Client: The target is a pectinesterase inhibitor domain-containing protein from the IRL clade.

Target sequence: MVDIIKSKANTTLNKINQLIKGKQEPNQKEALNSCAGRYKAILVADVPKSVAALKQGDPKFAEDGANDAAVEANTCENGFKGKSPLSDQNIAMHDVAAITAAIVKQLL

Starting minibinder: MIERLNTLENITLFFIVEISKVTSEKIKPQVAEVKAKLESELSIVRSLKSDVKKGKISDSDTLKNIKSSAMRLLVLLEMLMKLIDANN

Computed backbone of the complex, before any changes:
């Protein structure tokens, strides 16, 4: 569960960094920078929050971490206002995070 | 308890649909292994629903089995997503 979210976040962050190095419209570059921050937050906050919660037997906070990751992906997508180069990555992250949250909810 | 078991059943069915889309011959044995585990999980959930409807299992045992099923589905999600990624 946590490993796949972490893996997808790393892969997406690598693509974001590659796109930032290319020539981008200023608005797209700004949205890419925002997405980099959001995917970093998945890696440094949402994933560790879920891991710690599951280890402590407190699935409510694991559900919160998964839902937060889904929100980060949606917010990244919406920042491009319909012109996203990351739609596949954002959909995949949102979907796996939402399914994780639904499963973890059953542990409550 | 039936609503939670319905949720587990629906998630398991969704995973079965998704793994059926994985067609790579390279990973066919791994796909077959995960698919078999998903079908076993579906059978477990459906048997639990039947036992609950017939009053053959306590609420405490039902909750314990729901939590066990959820834990197995988290592992199966990881396995499924690795196979989907490898399908390219």
């Amino acid at each position: 569960m946590v490993d796949i979210i972490k893996s997808k976040a790393n892969t997406t962050l690598n693509k974001i960094n590659q796109l930032i190095k290319g020539k981008q419209e200023p608005n797209q570059k700004e949205a890419l920078n925002s997405c980099a921050g959001r995917y970093k937050a998945i890696l440094v906050a949402d994933v560790p929050k879920s891991v710690a919660a599951l280890k402590q037997g407190d699935p409510k906070f694991a559900e919160d971490g998964a839902n937060d990751a889904a929100v980060e992906a949606n917010t990244c997508e919406n920042g491009f206002k319909g012109k996203s180069p990351l739609s596949d990555q954002n959909i995949a992250m949102h979907d796996v995070a939402a399914i994780t949250a639904a499963i973890v909810k059953q542990l409550l | 308890m039936i609503e939670r078991l319905n949720t587990l059943e629906n998630i398991t069915l969704f995973f079965i649909v998704e793994i059926s889309k994985v067609t790579s011959e390279k990973i066919k044995p791994q796909v077959a292994e995960v698919k078999a585990k998903l079908e076993s999980e579906l059978s477990i959930v459906r048997s639990l629903k039947s036992d609950v409807k017939k009053g053959k299992i306590s609420d405490s045992d039902t909750l314990k089995n729901i939590k066990s099923s959820a834990m197995r589905l988290l592992v199966l999600l990881e396995m499924l997503m690795k196979l989907i990624d490898a399908n390219n």

Consultant: The structures and binding effects we discuss are model predictions, so experiments might show something different.

Client: What happens with Leu74 to Ile and Glu78 to Ile, both in the binder's third helix?

Consultant: This candidate ranks far worse than the starting design, which remains our template. Binder Leu74 rests against target Met1, Ile103 and Val104, while binder Glu78 hydrogen-bonds to the backbone of that methionine. An isoleucine side chain cannot make that bond, but the candidate has no reliable placement, so its new contacts are unknown.

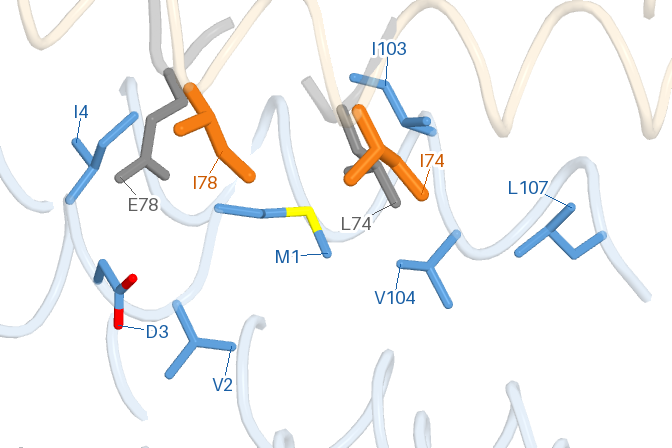
Leu74 to Ile and Glu78 to Ile, with old side chains in gray, new ones in orange, and target residues including Met1, Asp3 and Ile103 in blue. Here and below, any dashes link polar atoms that lie close in one sampled model; the text follows the consensus of the predictions, so the two can differ.

Client: And Leu77 to Gly with Glu78 to Asp, in the same helix?

Consultant: The pair ranks better and becomes the template. Gly77 gives up leucine's packing against target Val96, Ile99 and Thr100. The shorter Asp78 keeps the bond to target Met1 and adds one to the backbone of target Ile4, though it still lies near the negatively charged target Asp3. Binder Leu74 gains a backbone bond to target Met1 and contact with target Leu54, and binder Ile66 reaches target Gln106. Smaller residues may let the helix settle closer, though neither mutation can be credited alone.

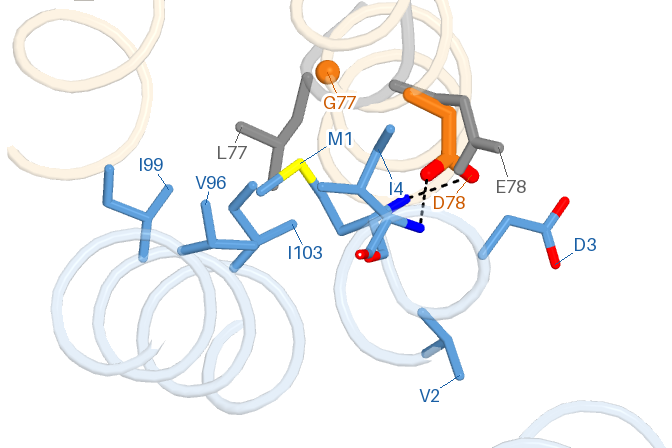
Leu77 to Gly and Glu78 to Asp beside target Met1, Asp3, Ile4, Val96 and Ile99.

Client: How about Glu25 to Pro in a binder loop, with Lys82 to Phe in helix 3?

Consultant: This is predicted to be beneficial, and both mutations carry forward. Lys82 only grazes target Asp3 and Ile4, whereas the phenylalanine ring lies against both and against target Ser7. That broader packing is a plausible cause. Position 25 makes no lasting target contact either way, although proline could help by stiffening the loop.

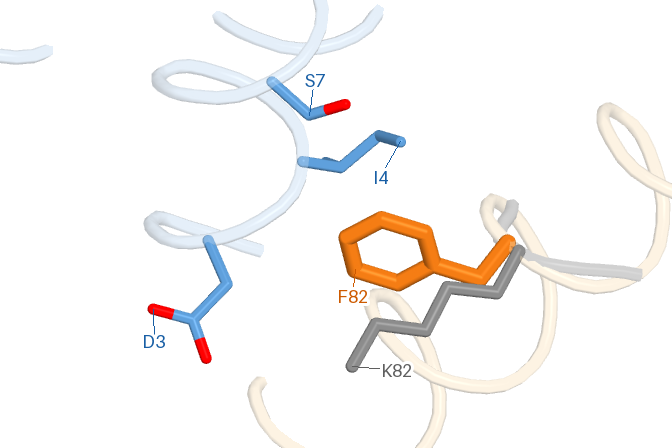
Lys82 to Phe with target Asp3, Ile4 and Ser7.

Client: What about Glu18 to Gly in helix 1 and Lys67 to Arg in helix 3?

Consultant: Together they are predicted to be neutral, so the template stays. Arg67 keeps lysine's contact with target Leu107 and adds hydrogen bonds to the backbone of target Leu107 and Leu108. Position 18 stays out of the interface. The extra bonds bring no net gain, and the contacts don't reveal why.

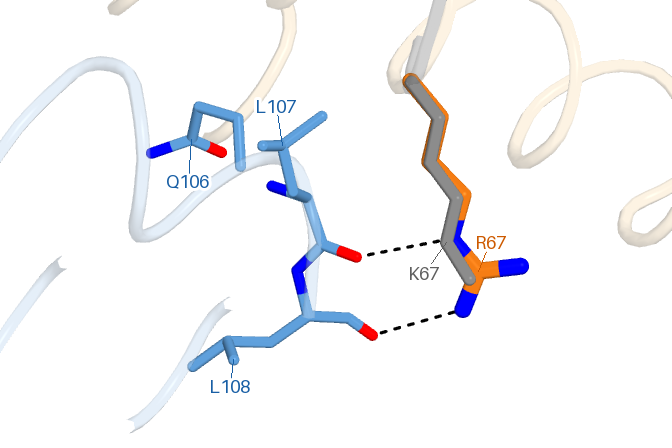
Lys67 to Arg near target Gln106, Leu107 and Leu108.

Client: Suppose we take Phe14 to Ile in helix 1, with Phe82 to Lys.

Consultant: That ranks far worse. Ile14 loses the ring's contact with target Ile99, and Lys82 merely brushes target Ile4. Binder Asp78 also lets go of target Met1, and binder Leu74 of target Leu54. Removing both rings seems to loosen the fit beyond the mutated positions.

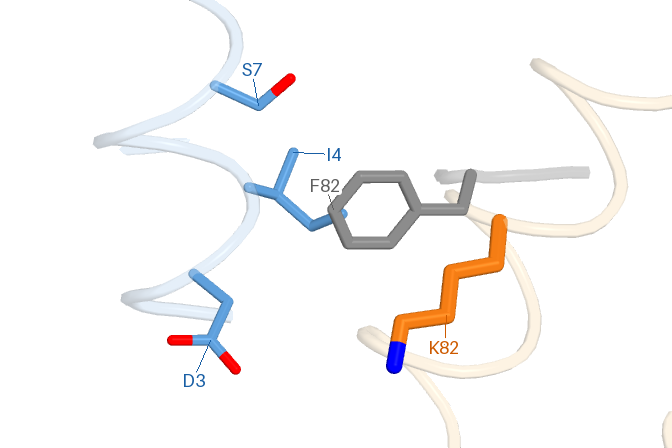
Phe82 to Lys beside target Asp3, Ile4 and Ser7.

Client: What do Leu74 to Met and Asp78 to Ile do?

Consultant: The candidate ranks far worse and cannot be placed with confidence. In the template, binder Leu74 and Asp78 hold the target's N terminus, with the aspartate bonding to the backbone of target Met1, Asp3 and Ile4. Isoleucine has no polar group to offer there, which may explain part of the loss.

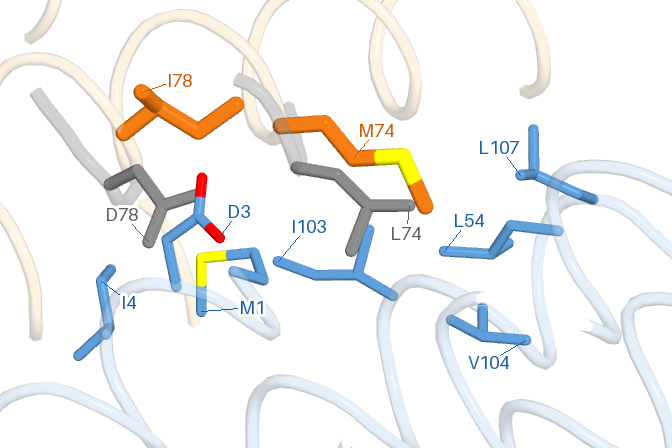
Leu74 to Met and Asp78 to Ile near target Met1, Asp3, Ile4, Leu54 and Ile103.

Client: And Met1 to Leu at the binder's own N terminus, with Phe82 to Arg?

Consultant: The pair is predicted to be strongly deleterious. The binder's first residue has no stable target contact in either form. Arg82 only skims target Asp3 and Ile4, and binder Leu74 and Asp78 lose the same contacts as with lysine. This suggests that a flexible, charged chain replaces the ring poorly, even beside an acidic target residue.

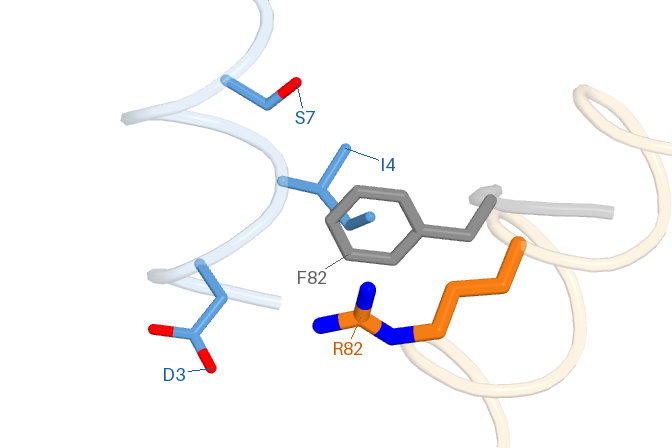
Phe82 to Arg with target Asp3, Ile4 and Ser7.

Client: How does Leu74 to Val fare with Gly77 to Tyr?

Consultant: It ranks far worse, with no dependable binding geometry. Valine may be too short to span target Met1, Leu54, Ile103 and Val104 as leucine does. Tyrosine meanwhile puts a large ring where glycine just grazes target Met1. Either could disturb the fit.

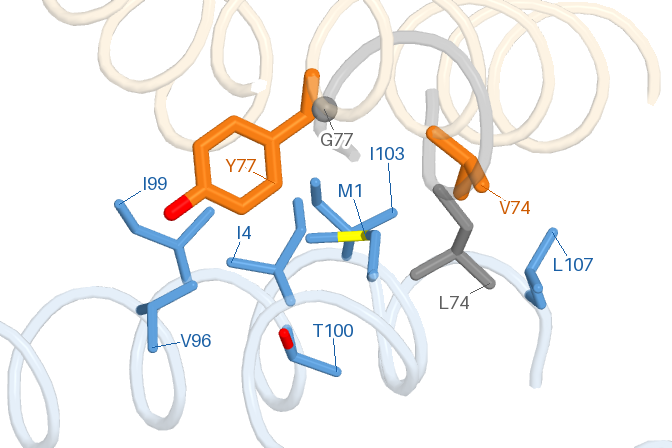
Leu74 to Val and Gly77 to Tyr among target Met1, Ile4, Ile99 and Ile103.

Client: What if Gly77 to Tyr comes with Ala70 to Ile, also in helix 3?

Consultant: This too ranks far worse, and its contacts are uncertain. The small binder Ala70 sits against target Leu107, so added bulk at both positions might hold the helix away from the target.

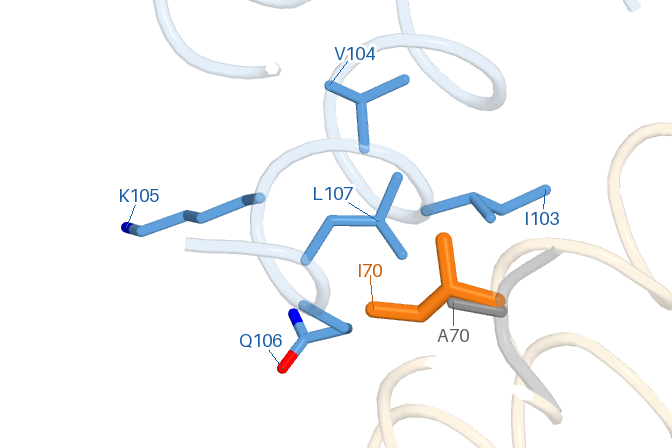
Ala70 to Ile, laid onto the template's pose, near target Ile103, Gln106 and Leu107.

Client: And Ala70 to Tyr with Phe82 to Gln?

Consultant: These are predicted to be strongly deleterious, and no trustworthy arrangement emerges. Tyrosine may crowd target Leu107, while glutamine replaces the ring covering target Asp3, Ile4 and Ser7 with a polar chain. Their effects can't be separated.

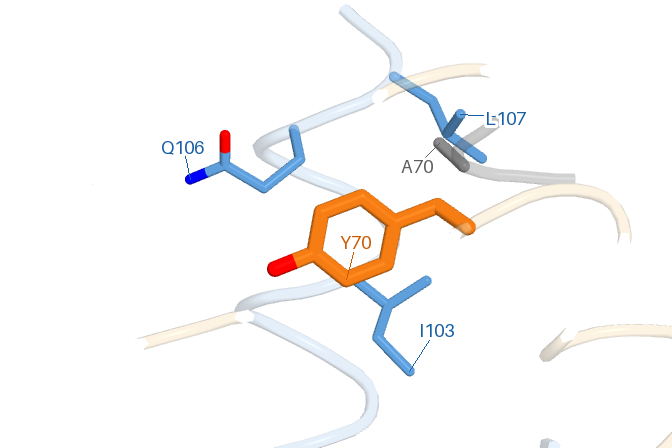
Ala70 to Tyr beside target Ile103, Gln106 and Leu107.

Client: What about Ile11 to Val in helix 1, with Phe82 to Val?

Consultant: That candidate ranks far worse. Val11 keeps target Ile103 but no longer reaches target Ala102, and Val82 makes no lasting contact. Binder Phe15 also loses target Ile103. Hydrophobic character alone appears insufficient when the side chains are this short.

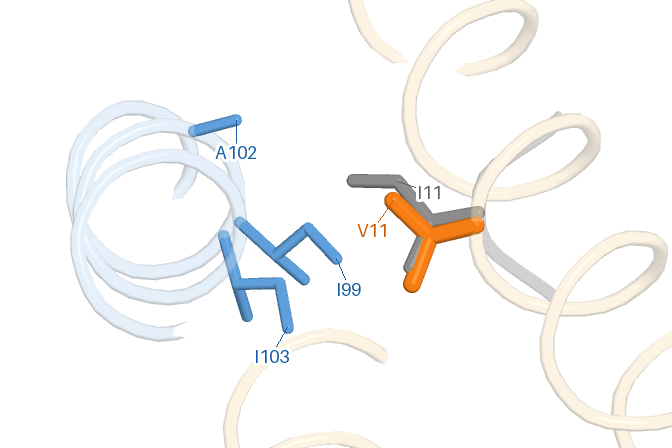
Ile11 to Val with target Ile99, Ala102 and Ile103.

Client: How do Phe15 to Trp in helix 1 and Phe82 to Arg compare with the template?

Consultant: They rank worse. Trp15 keeps target Ile99 and Ile103 and adds target Met1, but Arg82 retains only target Ile4. Binder Asp78 trades its hold on target Met1 for packing against target Ile4, and binder Leu74 loses target Leu54. The drop is smaller than in the earlier Arg82 candidate, so tryptophan may partly compensate.

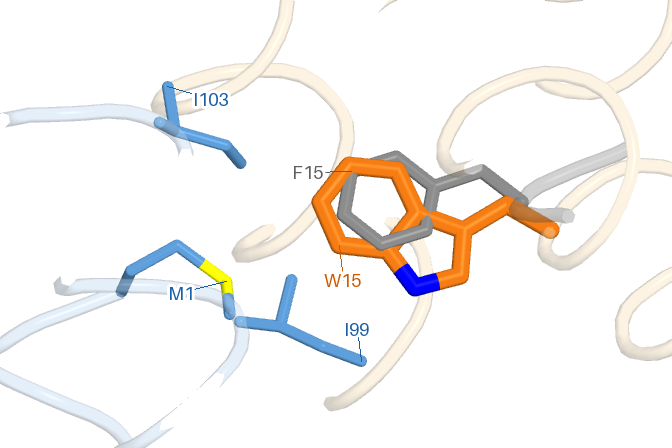
Phe15 to Trp near target Met1, Ile99 and Ile103.

Client: And Ala36 to Ser in helix 2, with Leu80 to Ala in helix 3?

Consultant: The pair is predicted to be beneficial and joins the template. Neither position steadily touches the target, before or after. Binder Phe15 shifts from target Ile103 to target Met1, which may reflect a small rearrangement of the helices, but the contacts don't explain the gain.

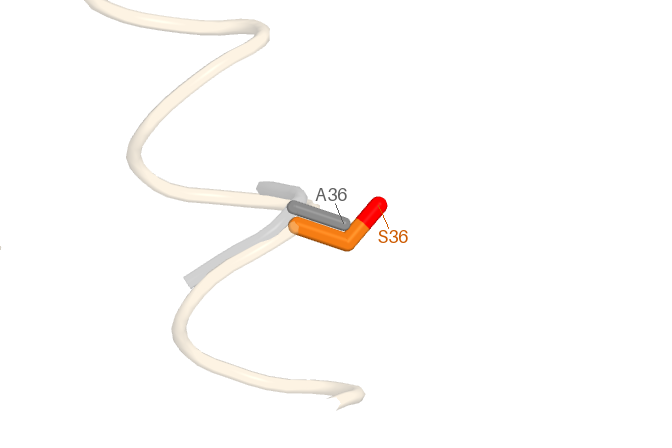
Ala36 to Ser, with no target residue close enough to be drawn.

Client: What comes of Leu8 to Phe in helix 1 and Asp85 to Ser in helix 3?

Consultant: This ranks worse than the new template. Phe8 keeps target Gln106 and adds target Ile103, while Ser85 replaces a salt bridge to target Lys8 with a hydrogen bond. Binder Met81 gains target Val96, but binder Ile11, Met71 and Leu73 lose target Ala102, Leu107 and Ile103, respectively. The lost charge pairing and packing probably outweigh the additions.

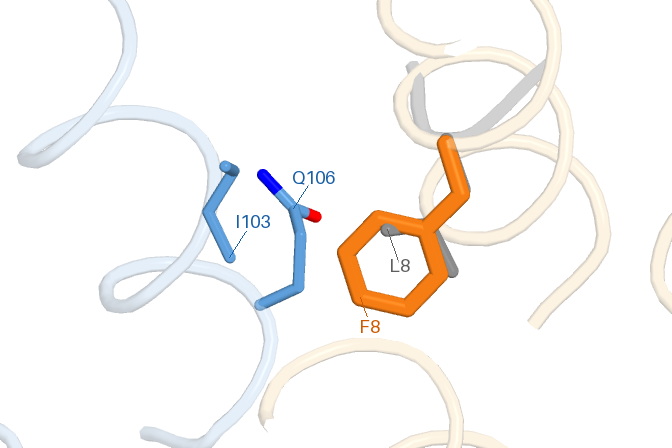
Leu8 to Phe beside target Ile103 and Gln106.

Client: Suppose we pair Leu74 to Ile with Asp85 to Ile.

Consultant: That is predicted to be deleterious. Ile74 keeps its backbone bond but stops packing against target Met1 and Val104, so leucine's shape seems to matter. Ile85 touches target Ile4 at the cost of the salt bridge. Elsewhere, binder Arg4 gains a hydrogen bond to target Gln106, and binder Phe15 loses target Ile99.

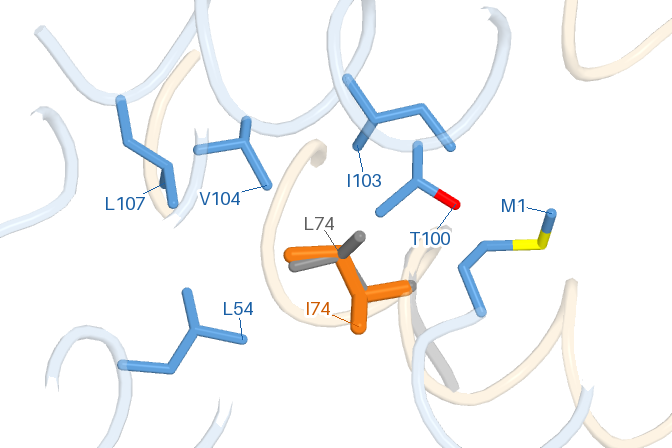
Leu74 to Ile among target Met1, Leu54, Ile103 and Val104.

Client: How about Arg4 to Phe in helix 1, with Asp85 to Met?

Consultant: The candidate ranks far worse, and its position on the target is unresolved. Binder Arg4 normally bonds to the backbone of target Gln106 and Leu108, and binder Asp85 pairs with target Lys8. Nonpolar side chains can do neither, so the interface presumably loses an anchor at each end.

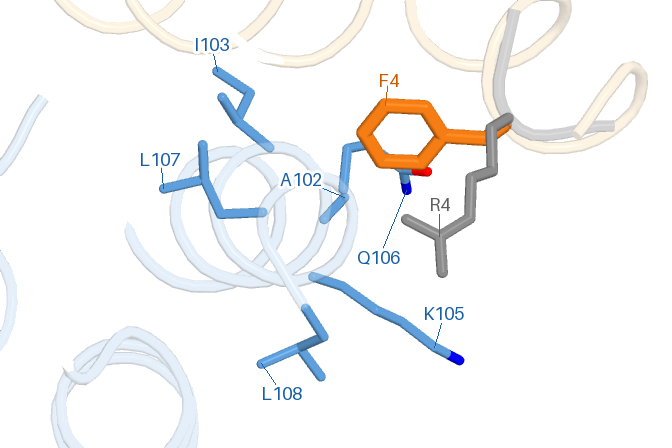
Arg4 to Phe, laid onto the template's pose, near target Gln106, Leu107 and Leu108.

Client: And Ile27 to Val in a binder loop, with Gly77 to Leu?

Consultant: These are predicted to be strongly deleterious. Position 27 stays out of the interface. Leu77 rests on target Met1 without recovering its original contacts, while binder Ile11, Phe14 and Phe15 lose target Ala102, Ile99 and Met1, respectively. Leucine may shift the binder enough to lift helix 1.

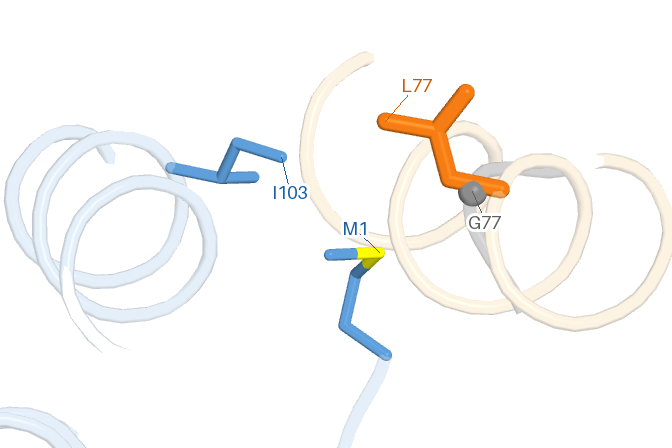
Gly77 to Leu with target Met1 and Ile103.

Client: What if Gly77 to Leu accompanies Phe82 to Arg?

Consultant: Again the candidate ranks far worse. Leu77 meets target Met1, Arg82 hardly reaches target Ile4, and the same helix 1 contacts disappear. That repetition points to the shared leucine as their likely cause of loss.

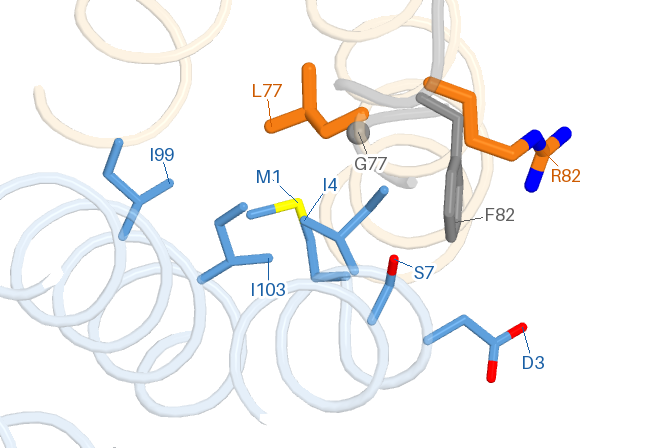
Gly77 to Leu and Phe82 to Arg near target Met1, Asp3, Ile4 and Ser7.

Client: And Gly77 to Phe with Phe82 to Arg?

Consultant: It ranks worse, though less severely than the leucine version. Phe77 spreads across target Ile4, Val96, Ile99, Thr100 and Ile103, Arg82 forms a salt bridge with target Asp3, and binder Met81 gains target Val96. Yet the same helix 1 contacts are lost, so the new interactions seem to repay only part of the cost.

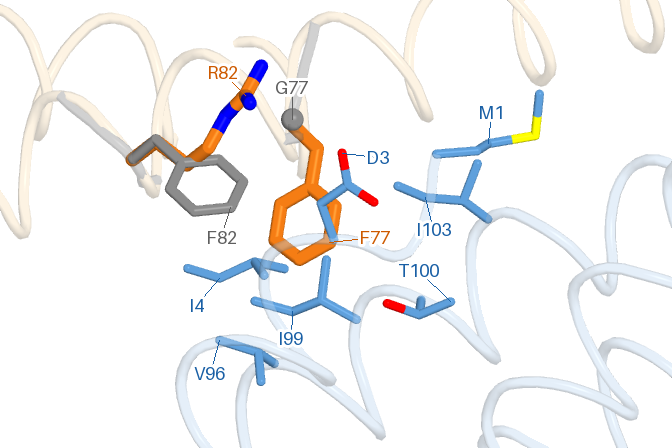
Gly77 to Phe and Phe82 to Arg beside target Asp3, Ile4, Val96, Ile99 and Ile103.

Client: Which design is best overall?

Consultant: The template carrying Glu25 to Pro, Ala36 to Ser, Leu77 to Gly, Glu78 to Asp, Leu80 to Ala and Lys82 to Phe. It ranks far better than the start, and its interface is confidently predicted.

Final minibinder: MIERLNTLENITLFFIVEISKVTSPKIKPQVAEVKSKLESELSIVRSLKSDVKKGKISDSDTLKNIKSSAMRLLVLGDMAMFLIDANN

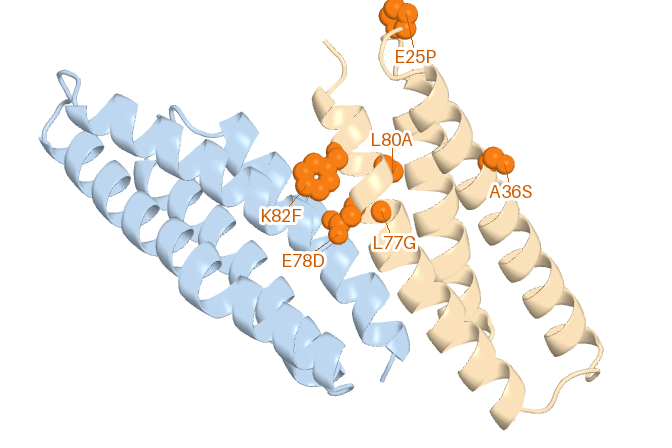
The whole final complex, with the target in pale blue, the binder in pale orange, and side chains that differ from the start as orange spheres.

Client: So what does this target want from a binder?

Consultant: The predictions favor a helix fitted closely against the target's N terminus. On the binder, that means leucine at 74 for hydrophobic packing, glycine at 77 to leave room, aspartate at 78 to bond with the target backbone, and phenylalanine at 82 to cover target Asp3, Ile4 and Ser7. Binder Ile11, Phe14 and Phe15 supply sizeable nonpolar side chains for target Met1, Ile99, Ala102 and Ile103, while binder Arg4 and Asp85 provide polar anchors at either end.

They disfavor bulk at binder positions 70 and 77, substitutes for Leu74 or Phe82, shorter side chains at 11 and 14, and nonpolar residues at 4, 78 or 85. Because the mutations come in pairs, each preference is an inference. Above all, the predictions favor preserving the fit of both contacting helices over adding contacts at one position.